Student: How does a small binding domain hold a helical surface where acidic side chains sit right beside greasy ones? The acids call for positive charge, the greasy patch for something that avoids water, and the two lie close together. The target is an anti-sigma factor from Actinomycetota, a protein that restrains a sigma factor. Its sequence: MIGDGEQVRLVMPATPELLRVARLTAAGLASRLGFSFDEVEDVKIAVDELCFALVGTKGREGTLTLVYQLQADSLVIEGTGGFPGQDVRATTGELSTLILSAVVDSHEVTDGDGTVRFKLTKRRSPRP
The binder is a nanobody, numbered, like the target, straight along its chain. Starting sequence: EVQLVESGGGLVQAGGSLRLSCVASGINISDNALAWYRQPPGNERDWVATIIRSYTLYADSVKGRFTVSRDNAKNTLYLQMNSLEPEDTATYYCWDRNNRIWGQGTLVTVSS

Tutor: Each step changes the parent sequence, meaning the best design so far, and a change is kept only if it ranks higher. Every structure here, and every gain, loss or tie, is a computed estimate, not a measurement. For the starting nanobody, the model doesn't settle on a trustworthy pose.

Student: The first mutation is R53F, in CDR2, the second binding loop. What does R53 do beforehand?

Tutor: We can't say, because without a dependable pose its contacts are unknown. R53F ranks lower, so R53 stays. The phenylalanine variant has no dependable pose either, so the contacts offer no explanation. All we can note is that a positive charge gives way to a bulky aromatic ring.

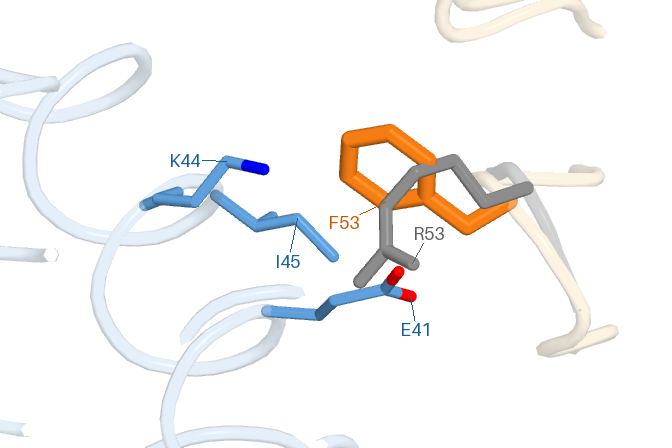
R53F, with the old side chain in gray, the new one in orange and target residues E41, K44 and I45 in blue; the old binder is laid onto the new pose. Dashes in these pictures mark polar contacts in a single prediction; a bond that most other predictions lack is treated as absent in the text.

Student: Next door in CDR2, S54R swaps a small polar side chain for a long, positively charged one. Does S54 have a known role?

Tutor: No, for the same reason as before. This mutation ranks higher, and S54R joins the parent sequence. The model now shows R54 lying against the target's D38 and forming salt bridges with D38 and D42. A likely reason is charge: arginine can pair with these acids, and serine cannot.

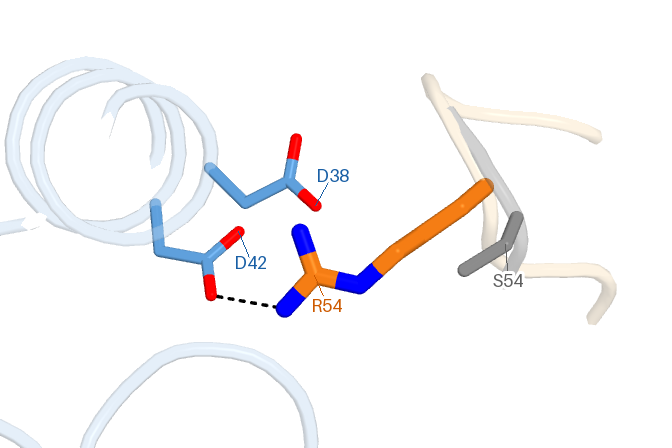
S54R, drawn with target residues D38 and D42.

Student: Now to CDR3, the third loop, and R100M. Charge goes, but a long side chain remains.

Tutor: In the parent sequence, R100 rests against the target's F52. The swap ranks lower and is dropped. M100 leaves F52 and sits against T57 instead. Perhaps a greasy side chain gains little beside a threonine, though one changed contact is thin evidence.

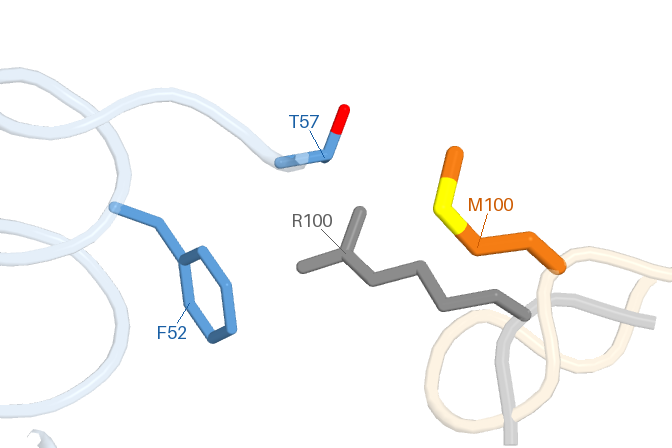
R100M, drawn with target residues F52 and T57.

Student: What about Y58L, at the end of CDR2?

Tutor: Y58 has no lasting contact with the target. The mutation makes practically no difference to the ranking, and Y58 is retained. L58 doesn't reach the target either, which probably explains the tie: neither side chain takes part in the interface.

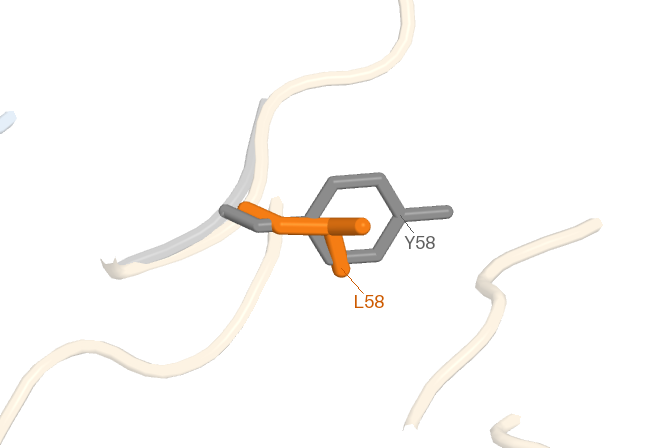
Y58L, with no target residue close enough to be drawn.

Student: Back to position 53, this time with R53N. Now that there is a pose, what would be given up?

Tutor: R53 lies against the target's E41 and I45 and makes a salt bridge with E41. Even so, R53N comes out level with the parent sequence, so R53 remains. N53 keeps I45 but loses E41, and the binder's R100 also loses F52. The E41 salt bridge may therefore add little here, perhaps because it sits in water, where charge pairs are often weak.

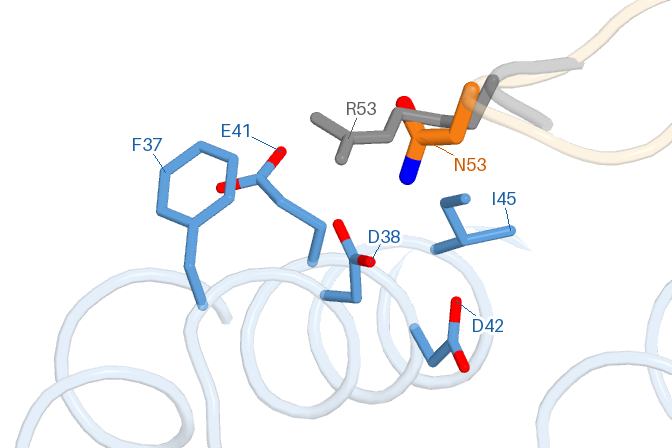
R53N, drawn with target residues F37, D38, E41, D42 and I45.

Student: R54G removes the side chain at 54 altogether. R54 was holding D38 and D42, wasn't it?

Tutor: Yes, packing on D38 and pairing with both acids. The mutation is expected to hurt, and R54 stays. G54 has no steady contact with the target. The binder's R53 swings over to D38 and forms a salt bridge with D42, giving up its own with E41. That looks like partial compensation: one arginine probably can't do the work of two.

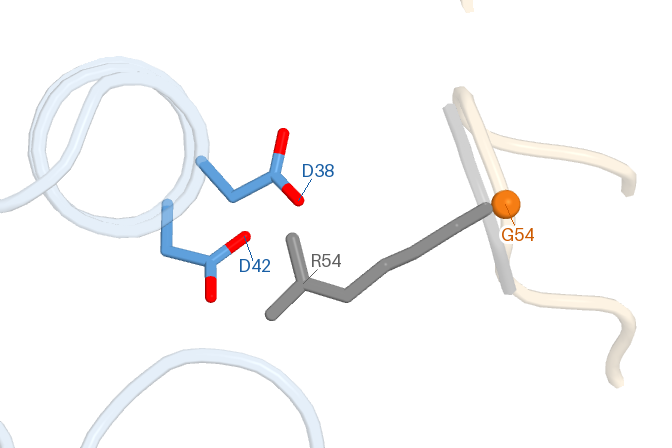
R54G, drawn with target residues D38 and D42.

Student: Then L57T, also in CDR2. Leucine is greasy; threonine is smaller and partly polar.

Tutor: L57 packs against the target's L98 and I99. Replacing it ranks far lower, and the model loses its dependable pose, so L57 is kept. There are no new contacts to read, but threonine plausibly offers too little greasy surface for this patch.

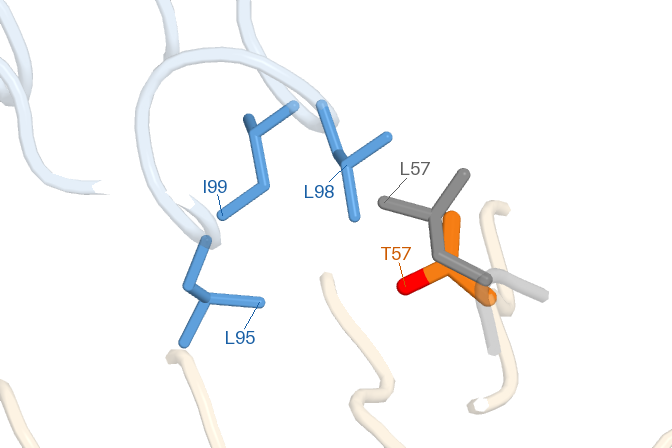
L57T, drawn with target residues L95, L98 and I99.

Student: The same leucine, L57, is next changed to phenylalanine: L57F. Does a flat aromatic ring suit L98 and I99?

Tutor: This one ranks higher, and F57 enters the parent sequence. F57 keeps L98 and I99 and adds L95 and A102, probably because the larger ring covers more of the greasy patch. Other contacts shift too. The binder's Y55 gains I45, while R100 trades F52 for P16 and R97 loses a hydrogen bond to S96. D60 ends up near the target's E94, a pair of like charges that should be mildly unfavorable.

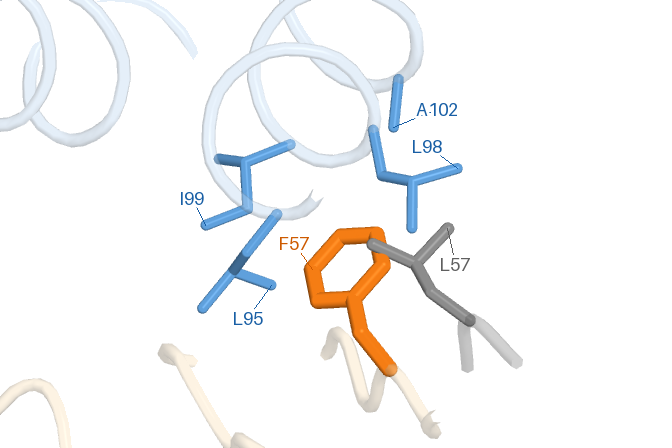
L57F, drawn with target residues L95, L98, I99 and A102.

Student: F57V keeps the position greasy but makes it much smaller. How does that fare?

Tutor: F57 is touching L95, L98, I99 and A102. With valine there, the design falls far down the ranking and the dependable pose disappears, so F57 stays. Being greasy is evidently not enough; valine is probably too small to cover the patch.

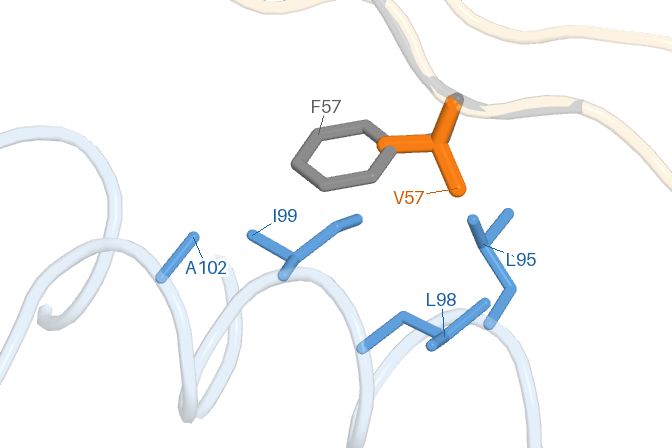
F57V, laid onto the earlier design's pose, drawn with target residues L95, L98, I99 and A102.

Student: I52L, still in CDR2, only moves a branch in a side chain of equal size. What does I52 touch?

Tutor: The target's I45 and I99. The ranking hardly moves, and I52 is left in place. L52 rests on the same two residues, which fits a swap between two greasy side chains of the same size. Y55 loses I45 and R100 loses P16, with no visible penalty.

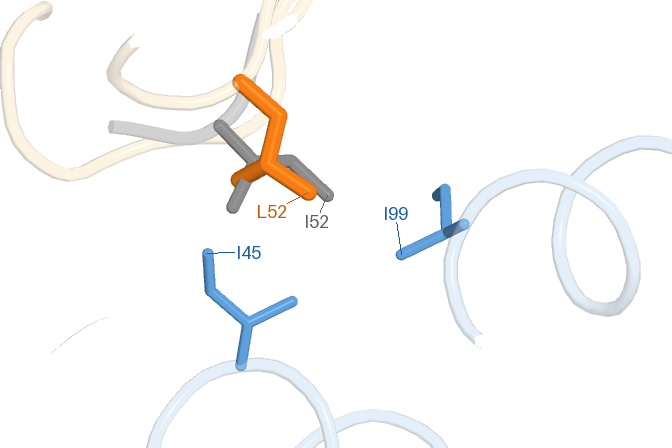
I52L, drawn with target residues I45 and I99.

Student: Next come two mutations together: T50V+R100M. T50 is in CDR2, and R100M has been tried before, without F57.

Tutor: T50 sits against the target's L95. R100 now packs on P16 and T57, forms a salt bridge with E17, and its side chain hydrogen-bonds to the backbone of T57. The pair ranks higher, and both mutations are carried forward. V50 keeps L95, and M100 keeps P16 and T57 but gives up the salt bridge and hydrogen bond. The binder's W47 also gains E94. Valine may suit L95 better than threonine, being fully greasy, but V50 was never tested alone, so the credit can't be divided.

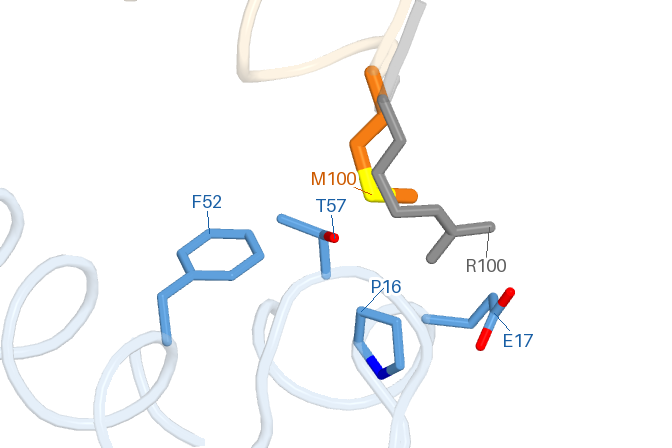
R100M from the T50V+R100M pair, drawn with target residues P16, E17, F52 and T57.

Student: F57L puts the original leucine back at 57, now in this newer parent sequence. What is at stake?

Tutor: F57 packs on L98, I99 and A102. The reversal ranks far lower, so F57 is kept. L57 still touches L98 and I99 but not A102, and elsewhere I52 loses I99 and R97 loses F52. Leucine's smaller surface is the likely cause.

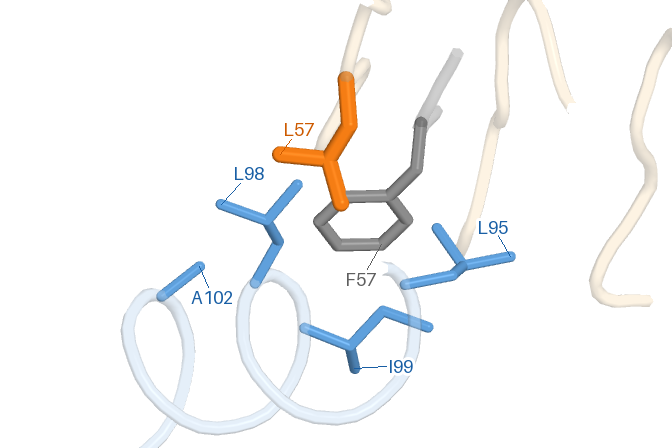
F57L, drawn with target residues L95, L98, I99 and A102.

Student: R53P returns to position 53 with a rigid, uncharged residue. What does R53 have around it now?

Tutor: It packs on E41 and I45 and pairs with E41, though K44, another positive charge, is close by. Proline ranks lower, so R53 holds its place. P53 only grazes I45. Y55 also loses I45 and I52 loses I99, while Y55's side chain gains a hydrogen bond to the backbone of A102. Since R53N lost the same salt bridge without a penalty, the weaker greasy packing, perhaps caused by proline's stiffness, is a likelier culprit than lost charge.

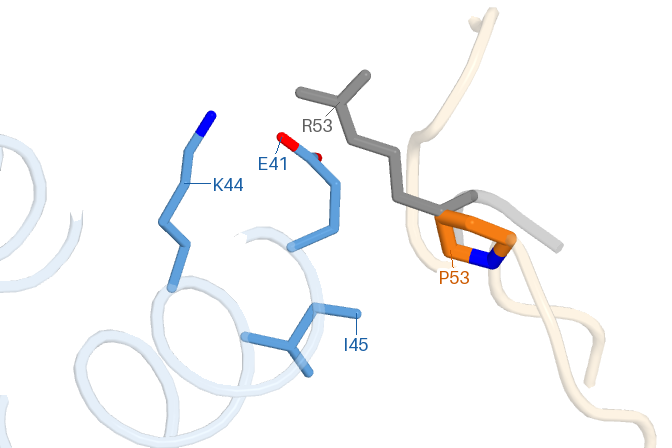
R53P, drawn with target residues E41, K44 and I45.

Student: F57R brings a long, charged side chain to 57. Acids are nearby, after all.

Tutor: They are, but F57 itself lies on L98, I99 and A102. F57R drops far below the parent sequence and is rejected. The whole pose shifts, leaving R57 against A102 alone. R97 now packs on E49 and Y37 on L95, but Y55 loses I45. A charged group is probably costly to bury against greasy side chains.

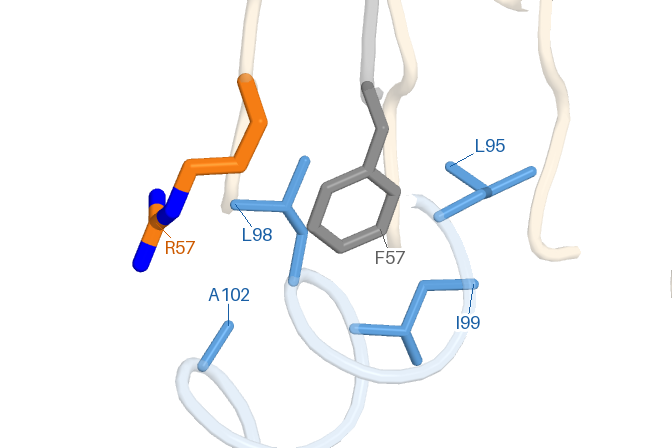
F57R, drawn with target residues L95, L98, I99 and A102.

Student: And F57M? Methionine is greasy and fairly long.

Tutor: It would replace the same contacts with L98, I99 and A102. The result is again a large drop, and F57 remains. M57 reaches L98 and I99 but not A102. A flexible chain probably covers this patch less well than a flat ring.

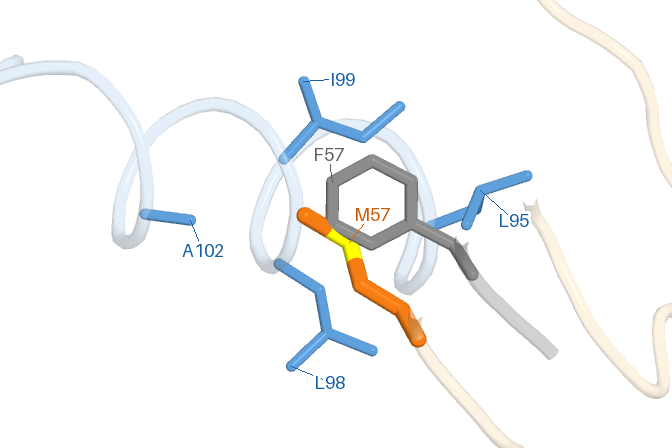
F57M, drawn with target residues L95, L98, I99 and A102.

Student: The last is F57Y, which keeps the ring and adds one hydroxyl. Does so small a change matter?

Tutor: Greatly: it ranks far lower, and F57 stays. Y57 still touches L98, I99 and A102, so those contacts don't explain the fall. R53 does lose I45, and the polar hydroxyl may sit poorly among greasy neighbors, but that is a tentative reading.

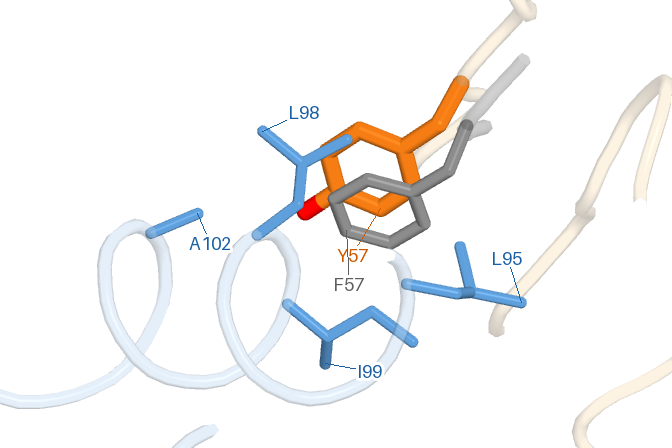
F57Y, drawn with target residues L95, L98, I99 and A102.

Student: So which design finishes on top?

Tutor: The parent sequence from the T50V+R100M step, which also carries S54R and L57F. It ranks far higher than the start, and its modelled pose is a confident one. Final sequence: EVQLVESGGGLVQAGGSLRLSCVASGINISDNALAWYRQPPGNERDWVAVIIRRYTFYADSVKGRFTVSRDNAKNTLYLQMNSLEPEDTATYYCWDRNNMIWGQGTLVTVSS

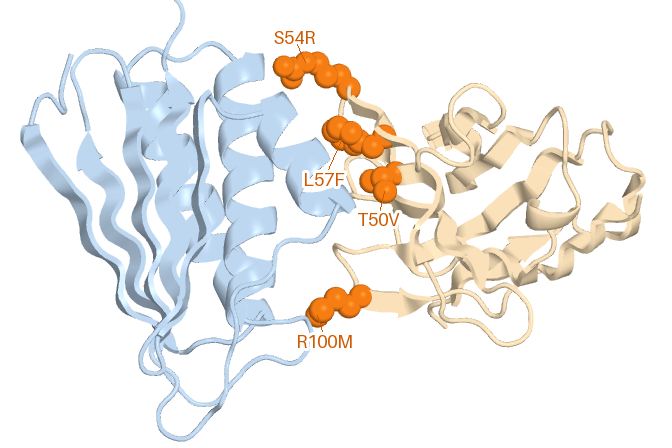
The whole final complex, with the target in pale blue, the binder in pale orange and the side chains that differ from the start as orange spheres.

Student: What, then, does this target want from a binder?

Tutor: Above all, the predictions favor phenylalanine at 57, against the target's L98, I99 and A102. Leucine, methionine, valine, arginine and even tyrosine all rank far lower there, so avoid side chains that are small, charged or polar. At 54 they favor arginine, facing D38 and D42; serine and glycine both rank lower. Position 53 is more forgiving: arginine and asparagine tie, but proline is expected to hurt, and phenylalanine did too, though only in the start, where no pose explains it. At 52, isoleucine and leucine serve equally well against I45 and I99. Position 58 looks free, at least for tyrosine or leucine. Keep some doubt about 50 and 100: valine and methionine help as a pair, yet methionine at 100 ranked lower in an earlier parent sequence. In short, the predictions favor an aromatic ring on the greasy patch, with positive charge beside it, over the acids.